Side-chain changes in a minibinder against Arp2/3 complex subunit 3

This site on actin-related protein 2/3 complex subunit 3 mixes aromatic and aliphatic side chains with positive charges and exposed loop backbone. A binder must cover the nonpolar groups without leaving the polar ones buried and unpaired. All structures and binding changes described here for a 68-residue helical minibinder are computed, not measured in the laboratory.

Target sequence: MPVYKSQFNETKGTTVCKTVVLPIKSGLSGPCPSLPEGKDDIIDEALISFRCNVLHTTFSQPGPADLTLCYLTIYIGEMLRFLKKTATKAEAKKKAVQISHSNNFSIPGDDGFCLPGFFGKPTSKSEADTIRSYYRQLREELTIRLIDVIYNKDGTQNKWWFQFYKKSFMGIDKAT

Starting binder: ESDIQKILRRLRALSKEQKKHLVQVFIEHPNLYKSIKKNIIKEFGKDQPKLVKEVLKEMDEMMKKYGQ

Computed backbone of the complex, before any changes:
Amino acid sequence: MPVYKSQFNETKGTTVCKTVVLPIKSGLSGPCPSLPEGKDDIIDEALISFRCNVLHTTFSQPGPADLTLCYLTIYIGEMLRFLKKTATKAEAKKKAVQISHSNNFSIPGDDGFCLPGFFGKPTSKSEADTIRSYYRQLREELTIRLIDVIYNKDGTQNKWWFQFYKKSFMGIDKAT
Amino acid sequence: ESDIQKILRRLRALSKEQKKHLVQVFIEHPNLYKSIKKNIIKEFGKDQPKLVKEVLKEMDEMMKKYGQ
Repeated sequence: MPVYKSQFNETKGTTVCKTVVLPIKSGLSGPCPSLPEGKDDIIDEALISFRCNVLHTTFSQPGPADLTLCYLTIYIGEMLRFLKKTATKAEAKKKAVQISHSNNFSIPGDDGFCLPGFFGKPTSKSEADTIRSYYRQLREELTIRLIDVIYNKDGTQNKWWFQFYKKSFMGIDKAT
Repeated sequence: ESDIQKILRRLRALSKEQKKHLVQVFIEHPNLYKSIKKNIIKEFGKDQPKLVKEVLKEMDEMMKKYGQ
């Protein structure tokens, strides 16, 4: 867990696998409630805090939003490593959006889930379906926003973002 | 190596350009900087106060040198 605590740990919502379904700014389909423009959401928070990755370490008592923040931090790192040699924004969007649309990623309770022991395992197929659709929506939206910040106006990669792609979060390199 | 030792090692290994980038993030988000320092103290201050002091010193010196 990063030493930064999420501002959303007190946000009320549907509890799933010990995390909470948070509202986001998104036109994409999924279980997240709508959030007006002009407010930060958990995805904005992940993008901001990722750049402090050197200070991230294991946290003893994560709150419900901290769990999702950790997951998204690992996802950003994974995506940056994937996109390291992708020269153009258009190519990056094509490759990364394809991955973000997939339902073939690990959820809590799966072998190989990136944060074992932190999330609650799903207790029903309905809970498993909910966390999967929730995290797919988050992965899709984060991917769109990430691509918008990692390519400069001139089409080149923003080197500041890629300086940290080699540093694993909590020893974890993959969200999948 | 303990988690607080990892943080200190990583801070000391940052290049000049990486430090400038990190300082810019903290200037843009001063509540994040304050929150990180508070959480380092809360998580490690009881068991490893000497290393916490070193980490906070490294962070504040970096901010002073590359911030305004």

Each mutant is made from and compared with the working design, the best binder so far. Its changes are carried forward only where stated.

The first mutant has arginine in place of Leu22 and methionine in place of Phe26, both originally against target Cys52. It is predicted to bind less strongly. No reliable pose emerges, though burying a charge is a plausible cost.

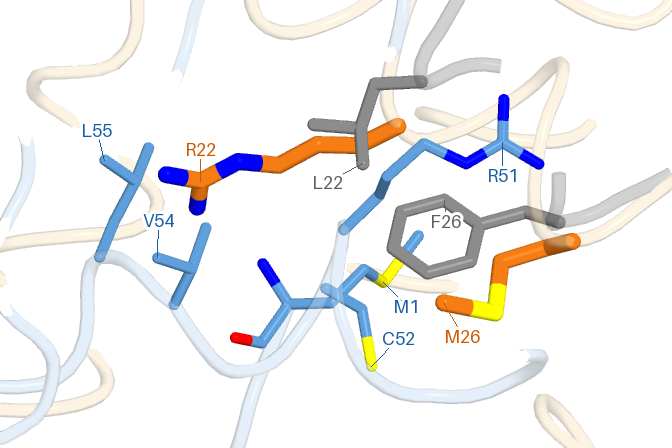
Arg22 and Met26 near target Cys52 and Leu55, with old side chains gray, new ones orange and target residues blue. Each close-up shows one of several predicted models, with close polar atoms joined by dashes; the text goes by what most predictions agree on, which may be fewer bonds.

Lysine in place of Phe26, beside target Cys52, comes with proline in place of Glu43, which has no steady contact. Predicted binding goes down sharply. The pose is again uncertain; lysine may suit this nonpolar patch poorly, and proline may disrupt the binder's third helix.

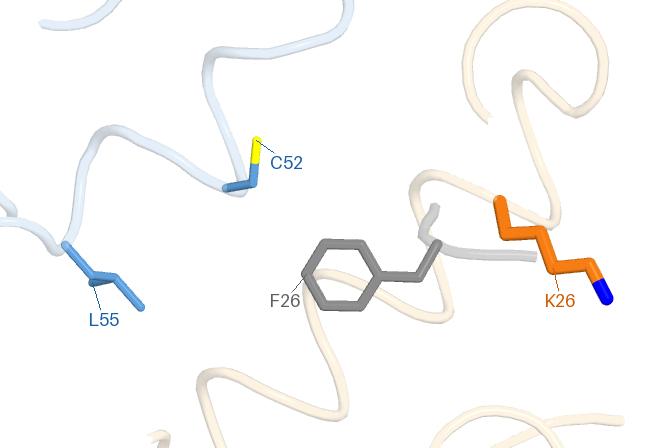
Lysine in place of Phe26, with target Cys52 and Leu55.

Threonine in place of Asp3 and valine in place of Leu14 alter residues touching target Thr57 and Val54, respectively. In a word, the prediction is neutral. Both contacts persist, suggesting that compact branched side chains suffice.

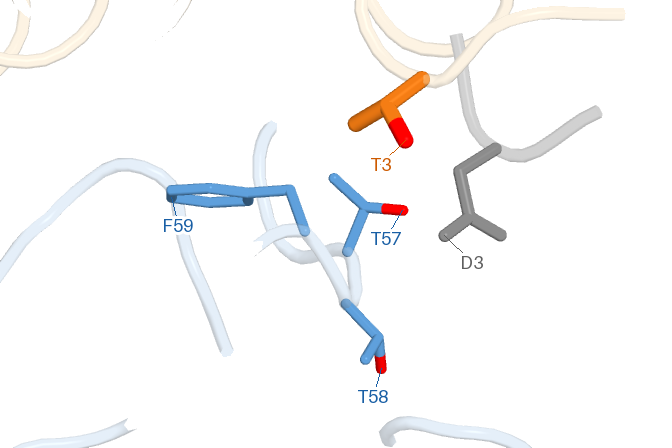
Threonine in place of Asp3, with target Thr57, Thr58 and Phe59.

The next mutant has methionine in place of Gln18, which lacks a steady partner, and valine in place of Leu22, on target Cys52. Predicted affinity holds. Met18 reaches target Phe164, perhaps offsetting the looser fit of the shorter Val22.

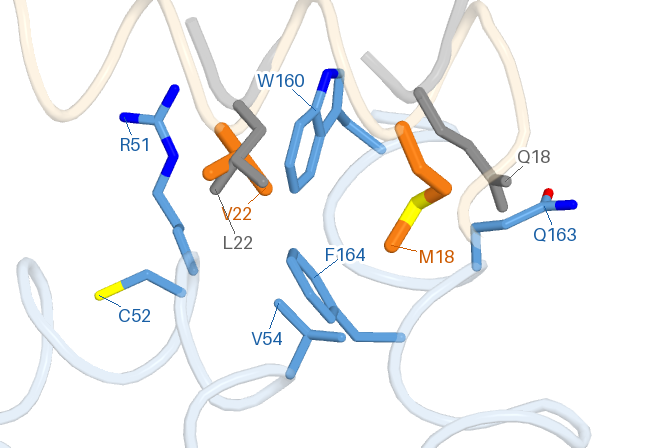
Met18 and Val22 with target Cys52, Trp160 and Phe164.

Phenylalanine in place of Ile36, which touches target Tyr4 and Leu55, accompanies glutamine in place of Asn39, which hydrogen-bonds to target Val3's backbone. Modelled binding is about as strong as before. Phe36 meets target Val3 and Leu55, and Gln39 bonds to the target backbone at Tyr4 and Lys5, apparently an even exchange.

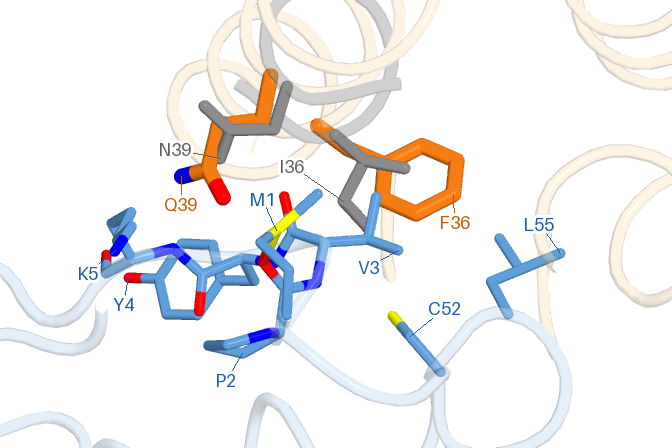
Phe36 and Gln39 with target Val3, Tyr4, Lys5 and Leu55.

With tyrosine in place of Ile7, on target Thr57, and methionine in place of Glu17, on target Trp160, predicted binding goes up. The pose shifts, setting Tyr7 against target Leu55 and His56 and Met17 against target Lys159, Trp160 and Gln163. Binder Gln18 gains a hydrogen bond to target Gln163's backbone. The ring may cover the loop better, and methionine may suit tryptophan better than a carboxylate does. Both changes are kept.

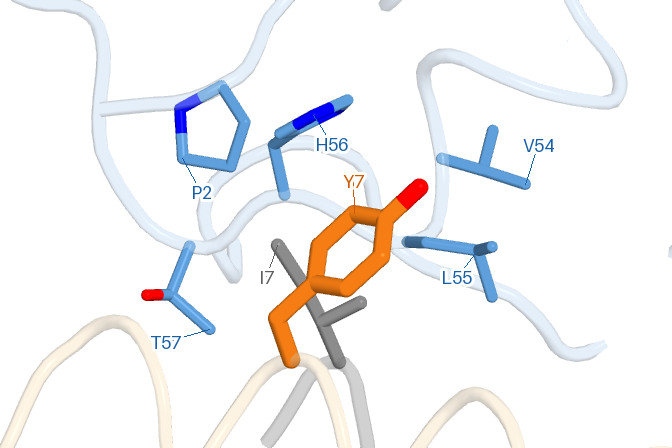
Tyrosine in place of Ile7, with target Leu55, His56 and Thr57.

Valine in place of Leu32, which contacts target Tyr4, Ser49 and Cys52, is paired with asparagine in place of Ser35, which grazes that tyrosine. The computed result is better. Both new residues rest on target Tyr4, and Asn35 hydrogen-bonds to target Lys5's backbone, plausibly because its amide reaches farther than serine's hydroxyl. Both enter the working design.

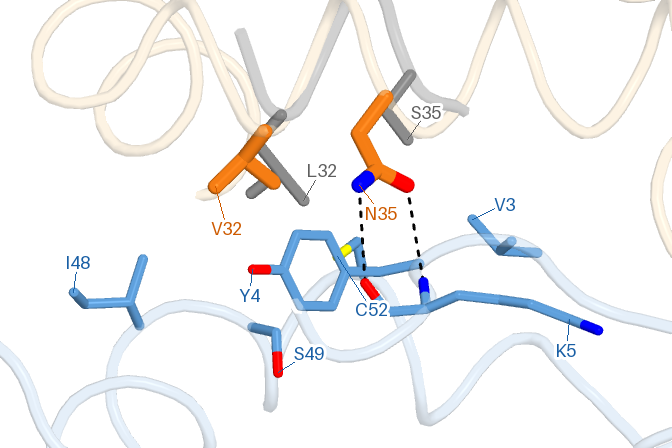
Val32 and Asn35 with target Tyr4, Lys5 and Cys52.

Methionines next stand in place of Tyr7, on target Val3, Leu55 and His56, and Arg10, which touches target Leu55 and Thr57 and bonds to target Val54's backbone. Expected affinity holds. In a shifted pose, Met7 meets target Leu55 and Met10 meets target Val54 and His56. Nonpolar packing may compensate for the hydrogen bonds lost at binder positions 10 and 18.

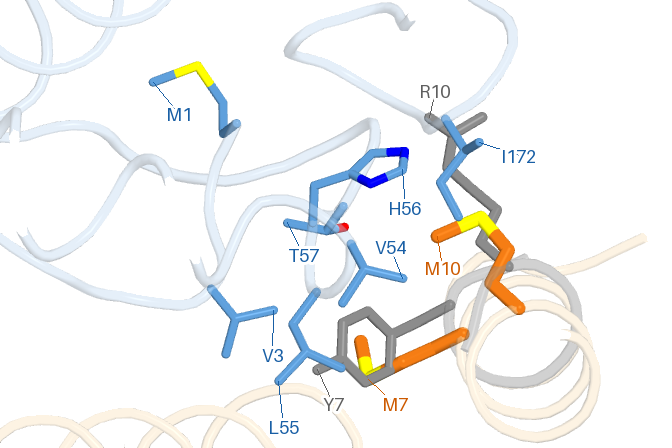
Met7 and Met10 with target Val54, Leu55 and His56.

Isoleucine in place of His21, which touches target Trp160 and Phe164 and bonds to the former's backbone, comes with glutamate in place of Val25, on target Arg51. The mutant is predicted to bind about as strongly as the working design. Ile21 keeps both aromatic neighbors, while a salt bridge from Glu25 to target Arg51 may balance the lost hydrogen bond.

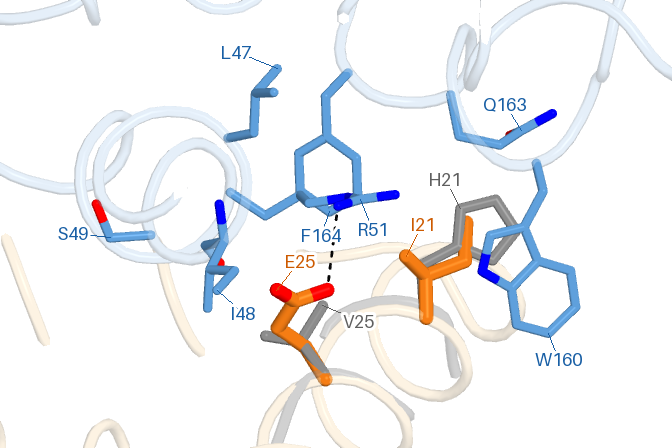
Ile21 and Glu25 with target Arg51, Trp160 and Phe164.

With histidine in place of Leu14, a loop residue on target Leu55, and phenylalanine in place of Leu22, on target Arg51 and Cys52, predicted binding falls steeply. His14 only brushes target Leu55, Phe22 now reaches it, and binder Tyr7 loses it. The rings may disturb packing around that leucine.

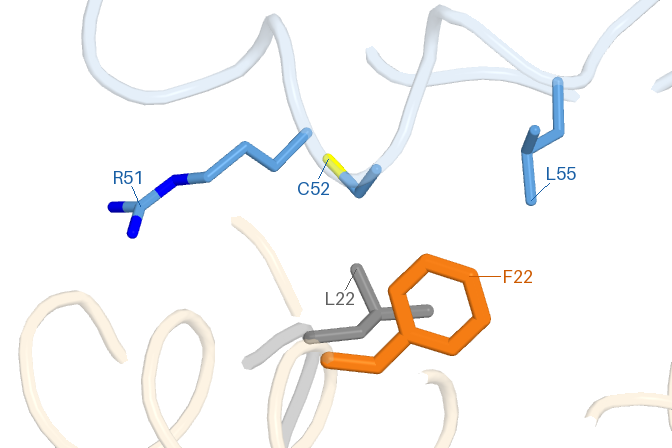
Phenylalanine in place of Leu22, with target Arg51, Cys52 and Leu55.

Serine in place of His21, on target Trp160 and Phe164, accompanies glutamate in place of Asp60, which has no steady contact. The prediction is better. Ser21 retains the bond to target Trp160's backbone and adds one to target Arg51, while Glu60 stays off the interface. A small hydroxyl linking two target helices is the likelier cause, although it is not tested alone. Both changes are kept.

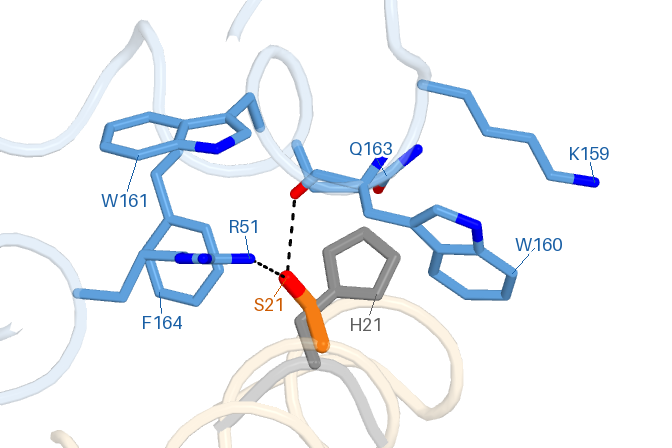
Serine in place of His21, with target Arg51, Trp160 and Phe164.

Glutamines then stand in place of Tyr7, on target Val3, Leu55 and His56, and Leu22, on target Arg51 and Cys52. Computed affinity decreases greatly. Gln7 bonds to the target backbone at Met1 and Val3, and Gln22 does so at Arg51, but these bonds probably fail to repay the loss of nonpolar surface.

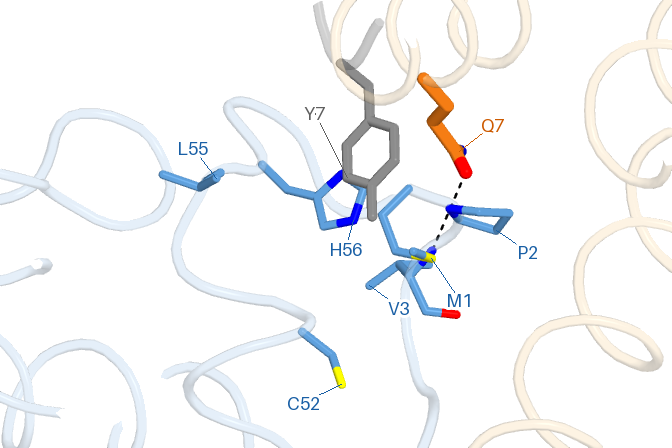
Glutamine in place of Tyr7, with target Met1, Val3 and His56.

Glutamate in place of Val25, on target Ile48 and Arg51, is combined with arginine in place of Glu43, on target Met1. Modelled binding is about as strong as before. Glu25 forms a salt bridge with target Arg51 and bonds to nearby backbone, while Arg43 bonds to target Met1 and Ser60. Stripping water from these charges may cancel the benefit.

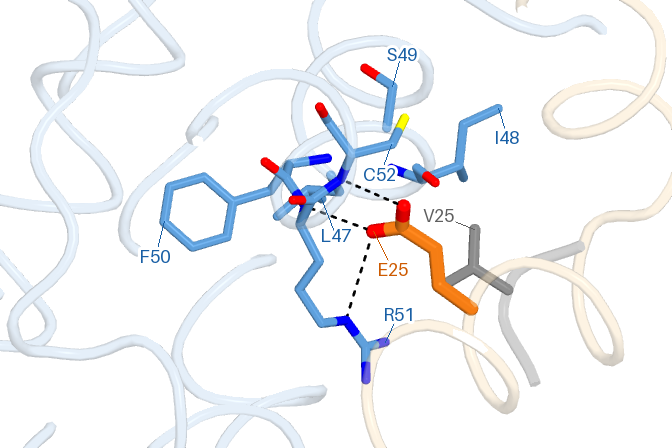
Glutamate in place of Val25, with target Ile48, Phe50 and Arg51.

With tyrosine in place of Lys6, which skims target Thr57, and isoleucine in place of Lys20, on target Trp160, predicted binding rises. Tyr6 lies against target His56, Ile20 stays on the tryptophan, and binder Glu43 and Phe44 gain target Phe59. Added nonpolar packing may outweigh the new proximity of binder Arg10 to the likewise positive target Lys167. Both changes are carried forward.

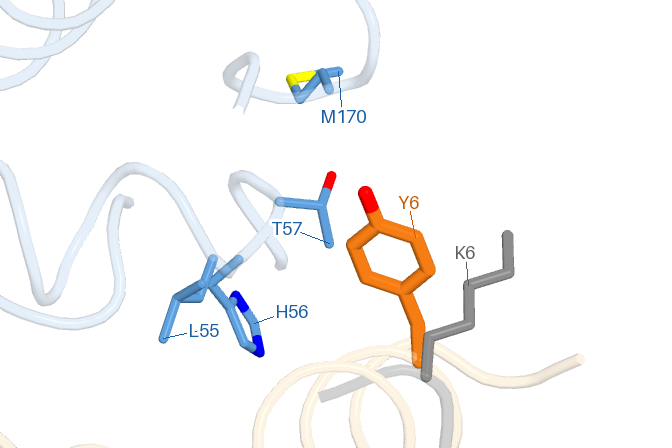
Tyrosine in place of Lys6, with target His56 and Thr57.

Lysine returns in place of Ile20, on target Trp160, alongside isoleucine in place of Phe44, on target Phe59. The prediction is far worse. Lys20 still touches the tryptophan, whereas Ile44 meets target Val3 instead. Losing the aromatic pair may matter, as may the restored charge.

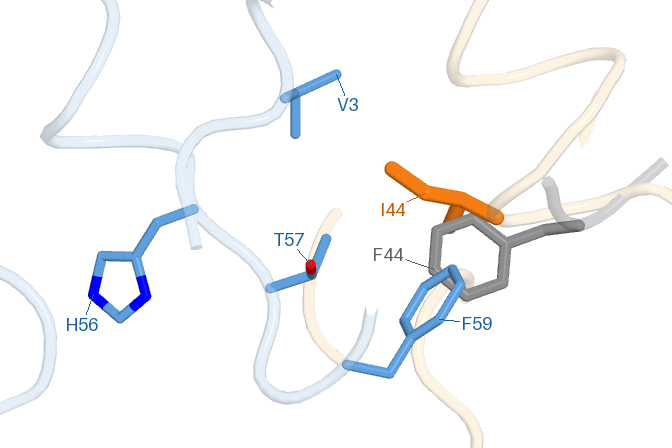
Isoleucine in place of Phe44, with target Val3 and Phe59.

Histidine in place of Tyr7, on target Val3, Leu55 and His56, comes with phenylalanine in place of Leu14, also on target Leu55. Expected affinity drops sharply. Phe14 keeps its partner, but His7 trades target Val3 and Leu55 for Met1. Poorer nonpolar coverage or crowding by Phe14 could be responsible.

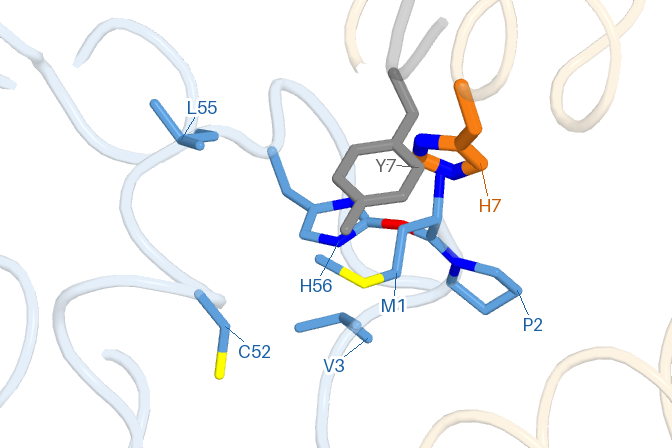
Histidine in place of Tyr7, with target Met1, Leu55 and His56.

Valine in place of Tyr7, on target Val3, Leu55 and His56, accompanies glutamate in place of Leu22, on target Arg51 and Cys52. The mutant is predicted to bind far less strongly. The pose shifts, leaving Val7 on target Met1 and Glu22 on target Cys52 without a salt bridge. Valine may be too short, and the unpaired charge is probably costly.

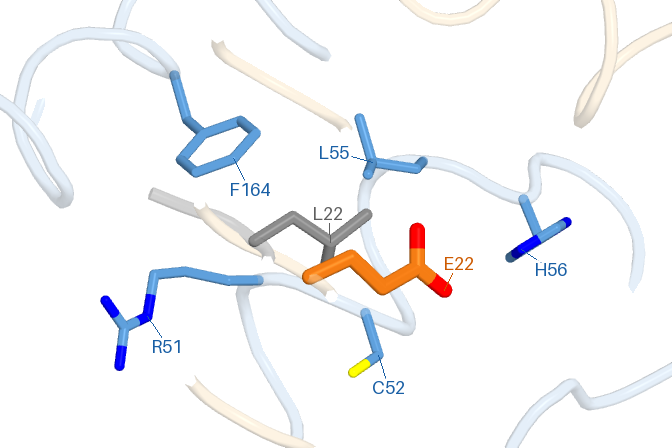
Glutamate in place of Leu22, with target Arg51, Cys52 and Leu55.

The best design carries Tyr6, Tyr7, Met17, Ile20, Ser21, Val32, Asn35 and Glu60. Its interface is modelled with confidence, and its predicted binding is far better than the starting binder's.

Final sequence: ESDIQYYLRRLRALSKMQKISLVQVFIEHPNVYKNIKKNIIKEFGKDQPKLVKEVLKEMEEMMKKYGQ

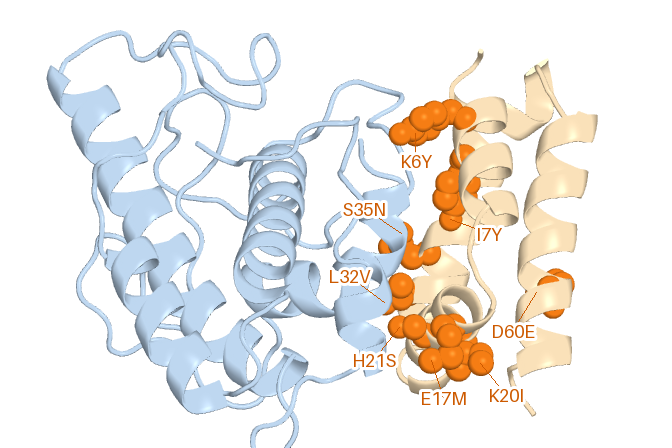
The final complex, with the target pale blue, the binder pale orange and changed side chains as orange spheres.

Overall, the predictions favor nonpolar coverage supported by uncharged hydrogen-bonding groups, although paired changes leave individual contributions uncertain. Around target Leu55 and His56, they favor tyrosines at binder positions 6 and 7, with methionine tolerated at 7, and an aliphatic residue at 14. Target Trp160 appears best served by hydrophobic side chains at binder positions 17 and 20, with a small hydroxyl at 21 that also reaches target Arg51. Binder Leu22 and Phe26 cover target Cys52, Val32 and the Asn35 amide engage target Tyr4 and the adjoining backbone, and Phe44 supplies an aromatic partner for target Phe59.

The predictions disfavor mutants with charged, polar or aromatic residues at binder position 22, rings at 14, glutamine, histidine or valine at 7, or no phenylalanine at 26 or 44. Extra hydrogen bonds and salt bridges do not reliably improve predicted binding.